Designing a minibinder against UPF0125 protein HN900_21705

The target is UPF0125 protein HN900_21705, from a Gammaproteobacteria bacterium.

Target sequence: MIEETVAIEVAFAVPEKQQVIQLEVPFGTLIRDAVRLSCIESHFPSYDLSALPVGVWMEVKPQAYVVQSGDRVQIYRSLITNAKDARRRRAETQTSKETQANKKT

Starting binder: SSLPEEAEEVRKEISPKLKALMESGVISKEDRSELYDLSDKLAYLLNEVEETESEELFEELLKAKKIIDQKIESIKKANQ

In silico complex, binder last:
């Protein structure tokens, strides 16, 4: 057994464009390496895709995640993570809207 | 709650359902492809609601969620 591969997809979408790339990668390929091997970044030159979280079924995966046959790796815009962080910071510093006047911004 | 927070709750509800369905091992290739396309649309709308805080896009997000929930239920019924 010299080489095994798994078939995956890598996807990214923004308002003006979306791309899904089908590829085969070696068994044991880590999720971030799968994104690199897909060359999807060349389709989105104005984005730094390496800075964005990646995952499967809308769950961000750690860098150690090994892609599985049939996975579609999605690159997520940082807003999903940023909104969660902003909500947490807002709750800590300003309290929720329902517990405090909302004149502070 | 803000619209970004409500959108995040949609993701937290749907993602585990999709993962559990995939792990069940009973989904056809065609249903998997359809669920990926629906999931991608949902993820896109999540980002748009978080960026724009648009009520119109949030309504579209809820419609997309309903379609995914209905598809999941249809797949579960077919495999009973």
């Amino acid at each position: 057994m010299i080489e095994e591969t798994v078939a995956i997809e890598v996807a990214f979408a923004v308002p003006e464009k979306q791309q899904v790339i089908q590829l085969e990668v070696p068994f044991g390929t880590l999720i971030r390496d799968a994104v690199r091997l897909s060359c999807i970044e060349s389709h989105f030159p104005s984005y730094d895709l390496s800075a964005l979280p990646v995952g499967v079924w809308m769950e961000v995966k750690p860098q150690a995640y090994v892609v599985q046959s049939g996975d579609r790796v999605q690159i997520y815009r940082s807003l999903i993570t940023n909104a969660k962080d902003a909500r947490r910071r807002r709750a800590e510093t300003q309290t929720s809207k329902e517990t405090q006047a909302n004149k502070k911004t | 709650s803000s619209l970004p927070e409500e959108a995040e709750e949609v993701r937290k509800e749907i993602s585990p359902k999709l993962k559990a369905l995939m792990e069940s091992g009973v989904i056809s290739k065609e249903d998997r492809s359809e669920l990926y396309d629906l999931s991608d649309k949902l993820a896109y709308l999540l980002n748009e609601v978080e960026e724009t805080e648009s009520e119109e896009l949030f309504e579209e997000l809820l419609k997309a969620k309903k379609i995914i929930d209905q598809k999941i239920e249809s797949i579960k019924k077919a495999n009973q």

All structures and binding outcomes here are computed predictions, not measurements.

Q: What happens with tryptophan in place of Glu51, in the binder's second helix?

A: Predicted binding is much weaker. Glu51 forms a salt bridge with the target's Arg77, which a bulky, neutral ring cannot reproduce. That loss is a plausible cause, though the variant cannot be placed reliably on the target. The starting design remains the incumbent, the best so far and the base for the next step.

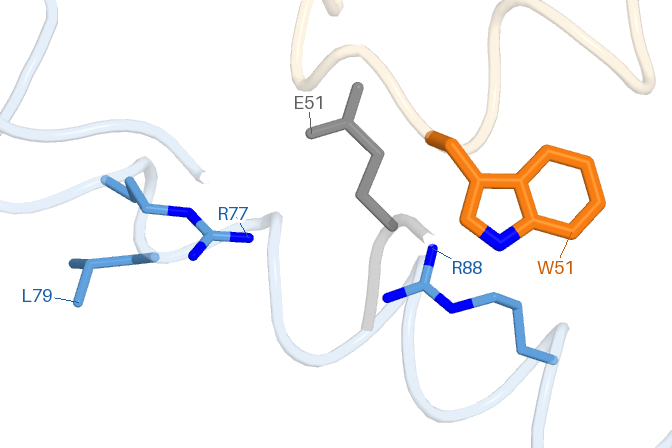
Tryptophan in place of Glu51 near target Arg77, Leu79 and Arg88, with the old side chain gray, the new one orange and target residues blue. Only one of the repeated predictions is pictured each time, with dashes for its possible hydrogen bonds; the text follows the consensus of the predictions, so the two can differ.

Q: How does the binder fare with arginine in place of Lys19, in the first helix, and tyrosine in place of Glu51?

A: Its predicted binding is weaker than the incumbent's. Arg19 keeps the salt bridge to target Glu59 but loses lysine's packing there. Tyr51 rests against target Arg77 without pairing with its charge. Either mutation could be responsible, and neither is kept.

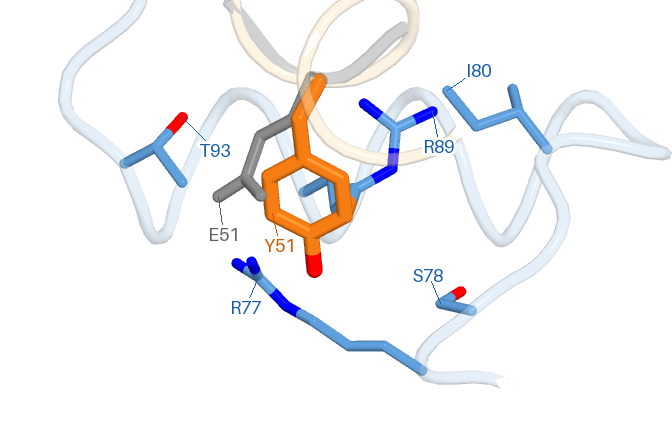
Tyrosine in place of Glu51 near target Arg77, Ser78 and Ile80, with the old binder overlaid on the new pose.

Q: What about asparagine in place of Ser15 and glycine in place of Ala43, one in each of those helices?

A: The pair makes predicted binding much weaker. Asn15 retains serine's hydrogen bond to the backbone of target Trp57 and adds one to Glu59, but stops packing against Met58. Gly43 hardly reaches target Met58 and Tyr76, where alanine's methyl group sat, and binder Tyr36 loses hydrogen bonds to the target. Poorer packing and glycine's tendency to loosen helices may both contribute.

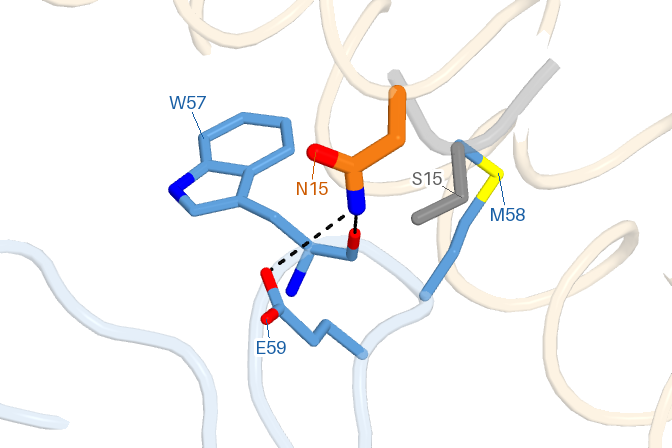
Asparagine in place of Ser15, with target Trp57, Met58 and Glu59.

Q: What follows from valine in place of Tyr36 and phenylalanine in place of Glu48, both in the second helix?

A: Predicted binding is far weaker, and no dependable complex emerges. In the incumbent, Tyr36 lies against target Trp57, Asp71 and Arg72, hydrogen bonding to Trp57 and to the backbone of Gly70 and Arg72. Binder Glu48 pairs with target Arg77. Valine lacks the reach and hydroxyl, and phenylalanine the charge, but this step cannot separate their effects.

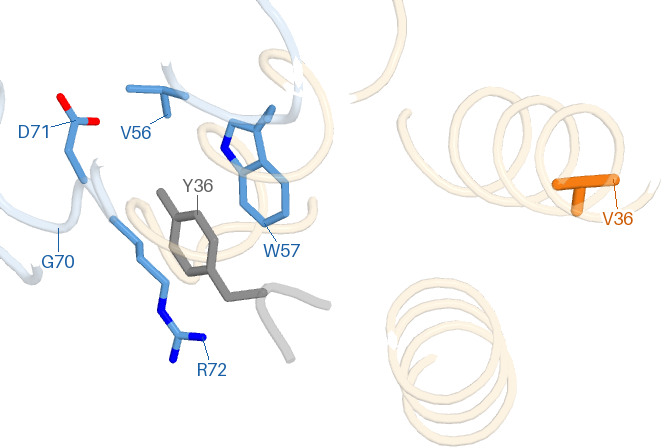
Valine in place of Tyr36, overlaid on the earlier pose near target Trp57, Gly70, Asp71 and Arg72.

Q: What does tyrosine in place of Asp37 do in the second helix?

A: It leaves predicted binding much weaker. Asp37 makes a salt bridge with target Arg72, and the variant has no trustworthy bound arrangement. Since the mutation comes alone, it suggests that a small acid suits this spot better than a large neutral ring.

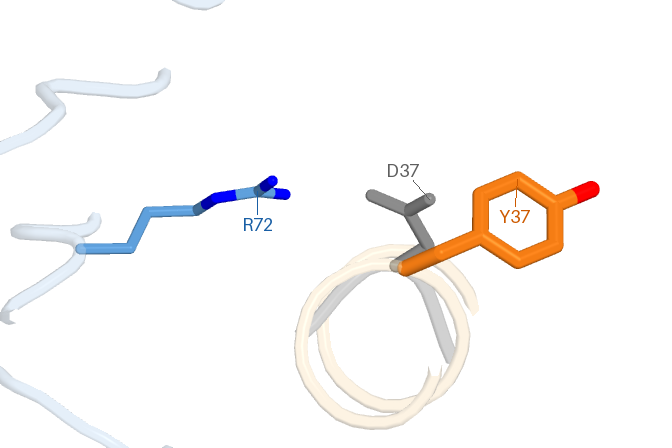
Tyrosine in place of Asp37, with target Arg72.

Q: And valine in place of Pro4, early in the first helix?

A: Predicted binding is about the same. Neither side chain holds a steady contact with the target, which probably explains the indifference. The incumbent keeps its proline.

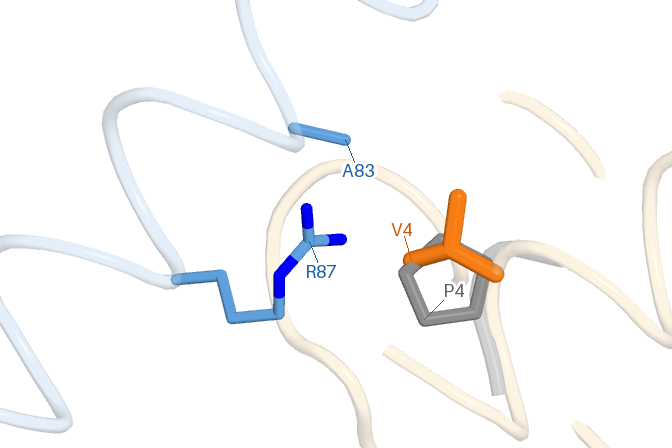
Valine in place of Pro4, with target Ala83 and Arg87 and the old binder overlaid on the new pose.

Q: What is the effect of lysine in place of Glu51?

A: Much weaker predicted binding results. The salt bridge to target Arg77 disappears, and Lys51 only grazes Arg77 and Ser78. Binder Ala43 also loses its packing against target Met58. Putting a positive charge near arginine is likely unfavorable, and the neutral replacements seen earlier also fit a preference for an acid here.

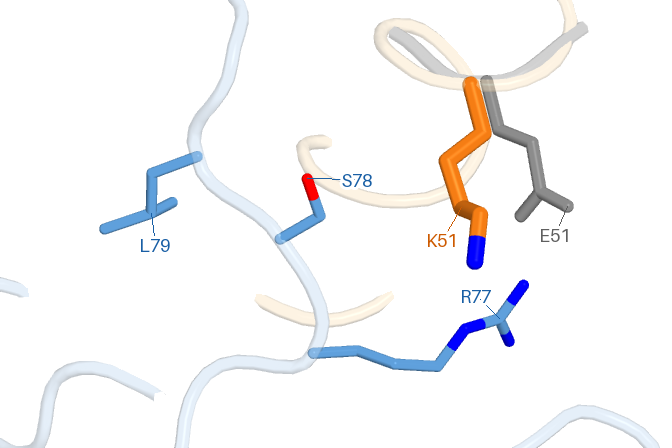
Lysine in place of Glu51, with target Arg77, Ser78 and Leu79.

Q: Suppose the first helix takes phenylalanine in place of Leu18, and the second takes tyrosine in place of Arg32?

A: Predicted binding becomes far weaker. Phe18 touches target Met58 as well as Trp57, leucine's partner. Tyr32 packs against and hydrogen bonds to target Arg72, whereas Arg32 scarcely met the target. However, the binder shifts, breaking the bridge from its Lys19 to target Glu59 and costing its Tyr36 the Trp57 hydrogen bond and Asp71 packing. The new contacts seem to come at the expense of the existing fit.

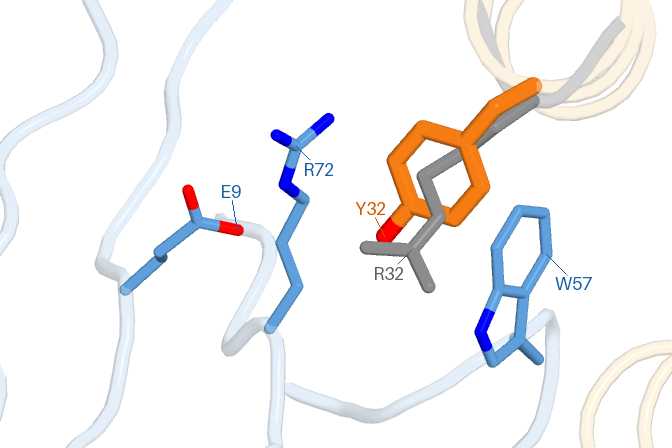
Tyrosine in place of Arg32 near target Glu9, Trp57 and Arg72, with the old binder overlaid on the new pose.

Q: What comes of glutamine in place of Ser1, at the binder's amino terminus?

A: Predicted binding is essentially unchanged. Neither residue engages the target consistently. A hydrogen bond appears between binder Asn47 and the backbone of target Ser78 without evident benefit, and the incumbent stands.

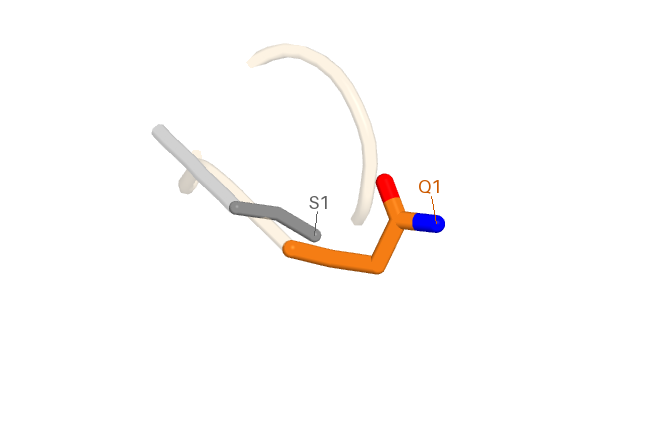
Glutamine in place of Ser1, with no target residue close enough to draw.

Q: How about tyrosine in place of Ser39 with arginine in place of Glu51, both in the second helix?

A: This step gives much weaker predicted binding, with no convincing placement on the target. Small Ser39 sits against target Trp57, where tyrosine may be too large. Arg51 reverses the charge that paired with target Arg77. Because lysine alone at position 51 is already costly, the effect of Tyr39 remains unknown.

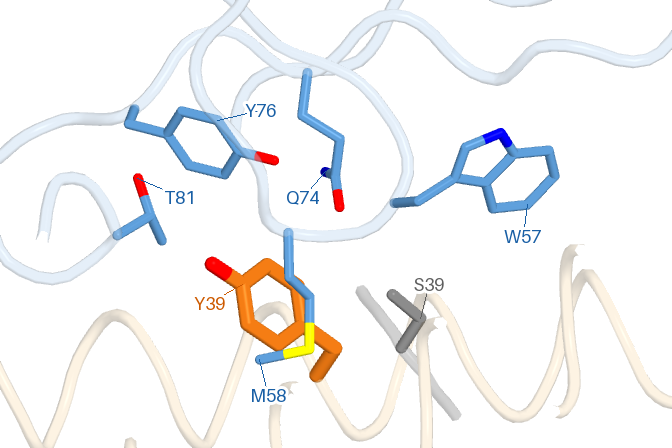
Tyrosine in place of Ser39, with target Trp57, Met58, Gln74 and Tyr76.

Q: What happens with isoleucine in place of Tyr36?

A: Predicted binding is far weaker, and the binder's position becomes uncertain. This mutation isolates position 36, as the valine step could not. Hydrophobicity alone appears insufficient: a branched aliphatic side chain offers neither a flat ring to lie against target Trp57 nor a hydroxyl to reach the backbone at Gly70 and Arg72.

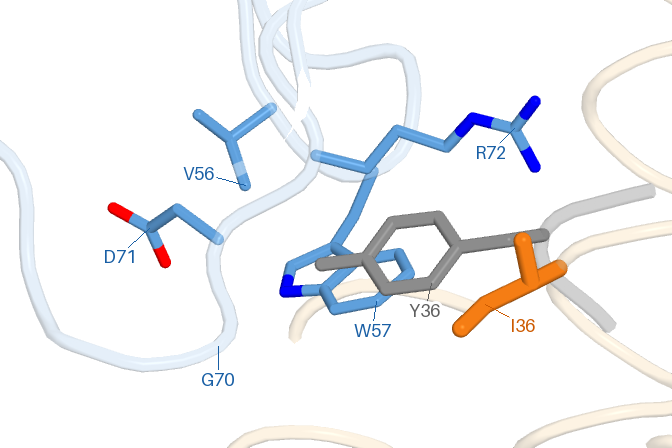
Isoleucine in place of Tyr36, with target Trp57, Gly70, Asp71 and Arg72.

Q: What about arginine in place of Glu5, in the first helix?

A: Predicted binding stays about level, and the mutation is not adopted. Position 5 has no lasting target contact before or after, which is probably why even a charge reversal is tolerated.

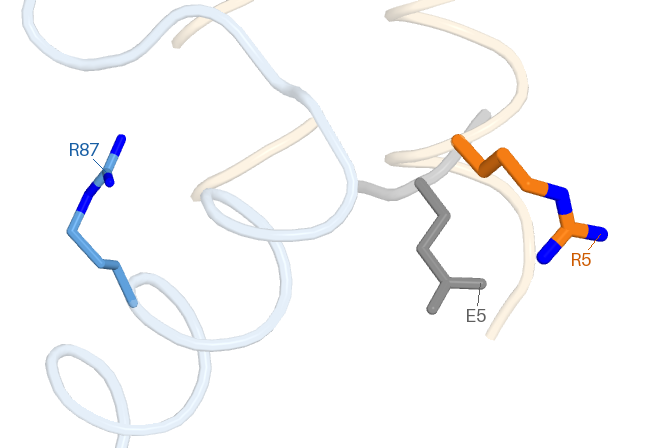
Arginine in place of Glu5, with target Arg87.

Q: How does the binder respond to lysine in place of Glu5 and threonine in place of Ser15?

A: Its predicted binding is weaker. Position 5 still makes no steady contact. Ser15 hydrogen bonds to the backbone of target Trp57 and packs against Met58, while Thr15 only brushes them. Threonine's extra methyl group may spoil a close fit, making it the likelier cause, though it is not tested alone.

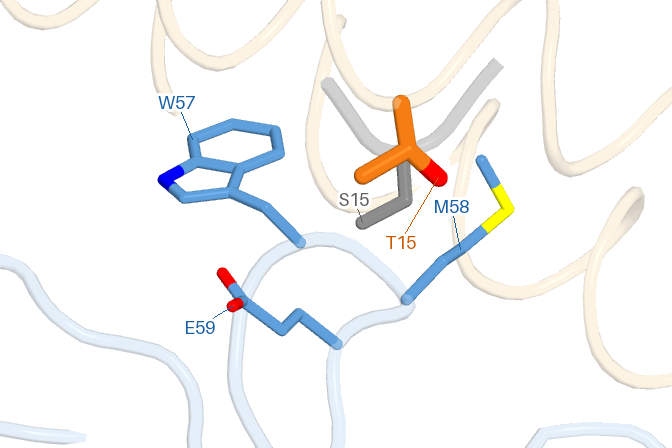
Threonine in place of Ser15, with target Trp57, Met58 and Glu59.

Q: What does glutamine in place of Asn47 do in the second helix?

A: Predicted binding is stronger. Asn47 simply rests against target Arg77. Gln47 packs along Tyr76, Arg77 and Ser78 and hydrogen bonds to the backbone of Arg77 and Ser78, so one extra methylene apparently brings the amide within reach of this loop. Elsewhere, binder Glu53 gains a salt bridge with target Arg90, while binder Ser15 loses its packing against Met58. This design becomes the incumbent.

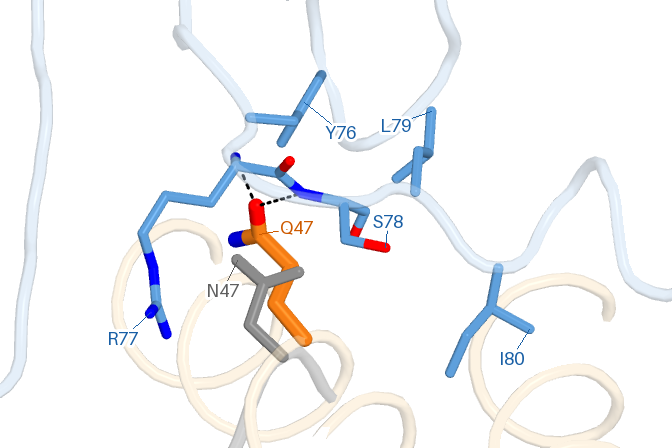
Glutamine in place of Asn47, with target Tyr76, Arg77 and Ser78.

Q: With Gln47 carried forward, what follows from tyrosine in place of Arg11, in the first helix, and glutamine in place of Glu53, in a loop?

A: Predicted binding is weaker than the new incumbent's. Like arginine, Tyr11 packs against target Met58 and bonds to its backbone, though it touches Ile80 instead of Thr81. Neutral Gln53 lets go of target Arg90. The binder's first helix also loses contacts, from Ile14 to target Met58 and from Ser15 and Lys19 to target Trp57. Either mutation may contribute, and both are dropped.

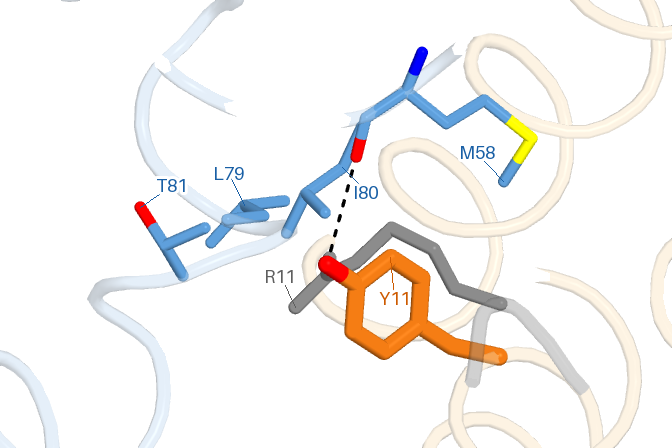
Tyrosine in place of Arg11, with target Met58, Leu79, Ile80 and Thr81.

Q: And glycine in place of Glu53?

A: That makes predicted binding much weaker, with no well-defined complex. Glycine has no side chain to pack against or pair with target Arg90. The previous step also lost that bridge at a smaller cost, so added flexibility in the binder's loop may matter too.

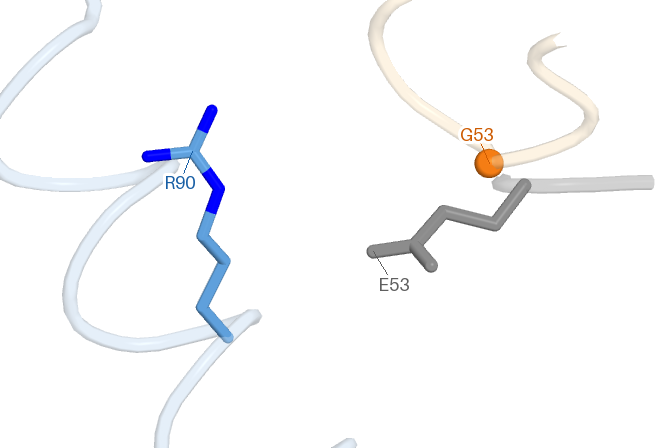
Glycine in place of Glu53, with target Arg90.

Q: What comes of threonine in place of Arg11 and phenylalanine in place of Arg32?

A: Predicted binding is far weaker, and the new contacts cannot be read reliably. Threonine is probably too short to copy Arg11's hydrogen bond to the backbone of target Met58. Arg32 only skims target Trp57 and Gly70, so its contacts explain little. Both steps with an aromatic at position 32 fare poorly, but neither isolates it.

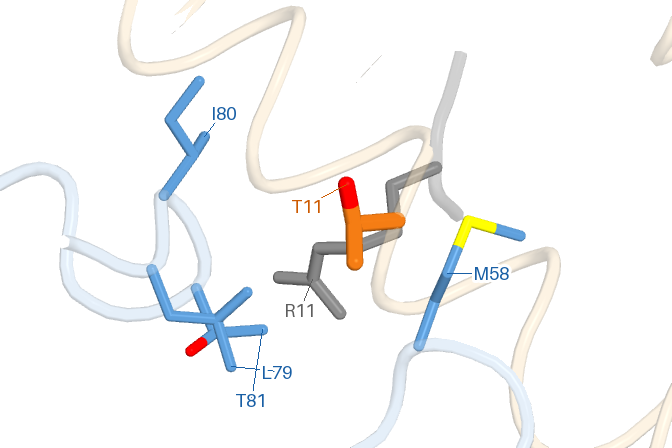
Threonine in place of Arg11, overlaid on the earlier pose near target Met58, Leu79, Ile80 and Thr81.

Q: What happens with serine in place of Met22, in the first helix, and phenylalanine in place of Tyr44, in the second?

A: Stronger predicted binding results, and both mutations are kept. Ser22 preserves methionine's contact with target Trp57 and adds a hydrogen bond to it, while binder Tyr36 loses its own bond to that residue. Phe44 covers target Ala13, Val14 and Pro15 as tyrosine did, suggesting that this nonpolar patch needs no hydroxyl. Binder Ser15 regains its packing against target Met58, and binder Asp40 now meets target Gln74. The gain cannot be assigned to either mutation alone.

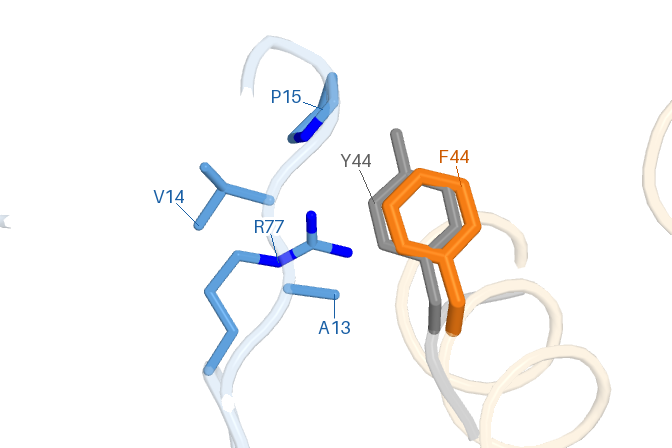
Phenylalanine in place of Tyr44, with target Ala13, Val14, Pro15 and Arg77.

The best design overall carries serine in place of Met22, phenylalanine in place of Tyr44 and glutamine in place of Asn47. Its predicted binding is much stronger than the starting design's, and its interface is modelled with confidence.

Final binder: SSLPEEAEEVRKEISPKLKALSESGVISKEDRSELYDLSDKLAFLLQEVEETESEELFEELLKAKKIIDQKIESIKKANQ

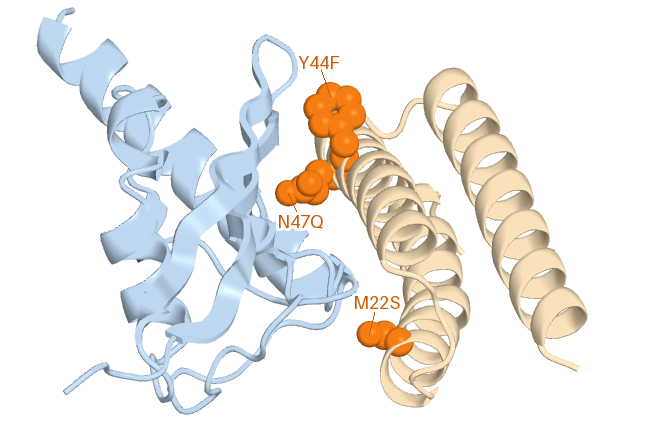
The whole final complex, with the target pale blue, the binder pale orange and side chains that differ from the start as orange spheres.

The predictions favor a binder whose two contacting helices fit closely around the target's Trp57 and Met58. Binder Leu18 and Leu35 give Trp57 nonpolar packing, with small Ser22 and Ser39 alongside, while Ile14, Leu42 and Ala43 meet Met58. A long Arg11 and a compact Ser15 hydrogen bond to the backbone of that target loop. Binder position 36 favors tyrosine, which packs against Trp57 and reaches the target backbone at Gly70 and Arg72. Further along, the favored design has a nonpolar ring at position 44 over target Ala13, Val14 and Pro15, and glutamine at 47 for the backbone of target Arg77 and Ser78.

They also favor complementary charges: binder Asp37 and Asp40 for target Arg72, binder Glu48 and Glu51 for target Arg77, and binder Lys19 for target Glu59. Glu53 is worth keeping, although its bridge to target Arg90 is not among the final modelled contacts. Single mutations argue against replacing the acids at 37 and 51, a branched aliphatic residue at 36, and glycine at 53. Paired mutations caution, less firmly, against replacing Arg11, enlarging Ser15, glycine at 43, and aromatic bulk at 18, 32 or 39. The changes tried at binder positions 1, 4 and 5 alone make little predicted difference.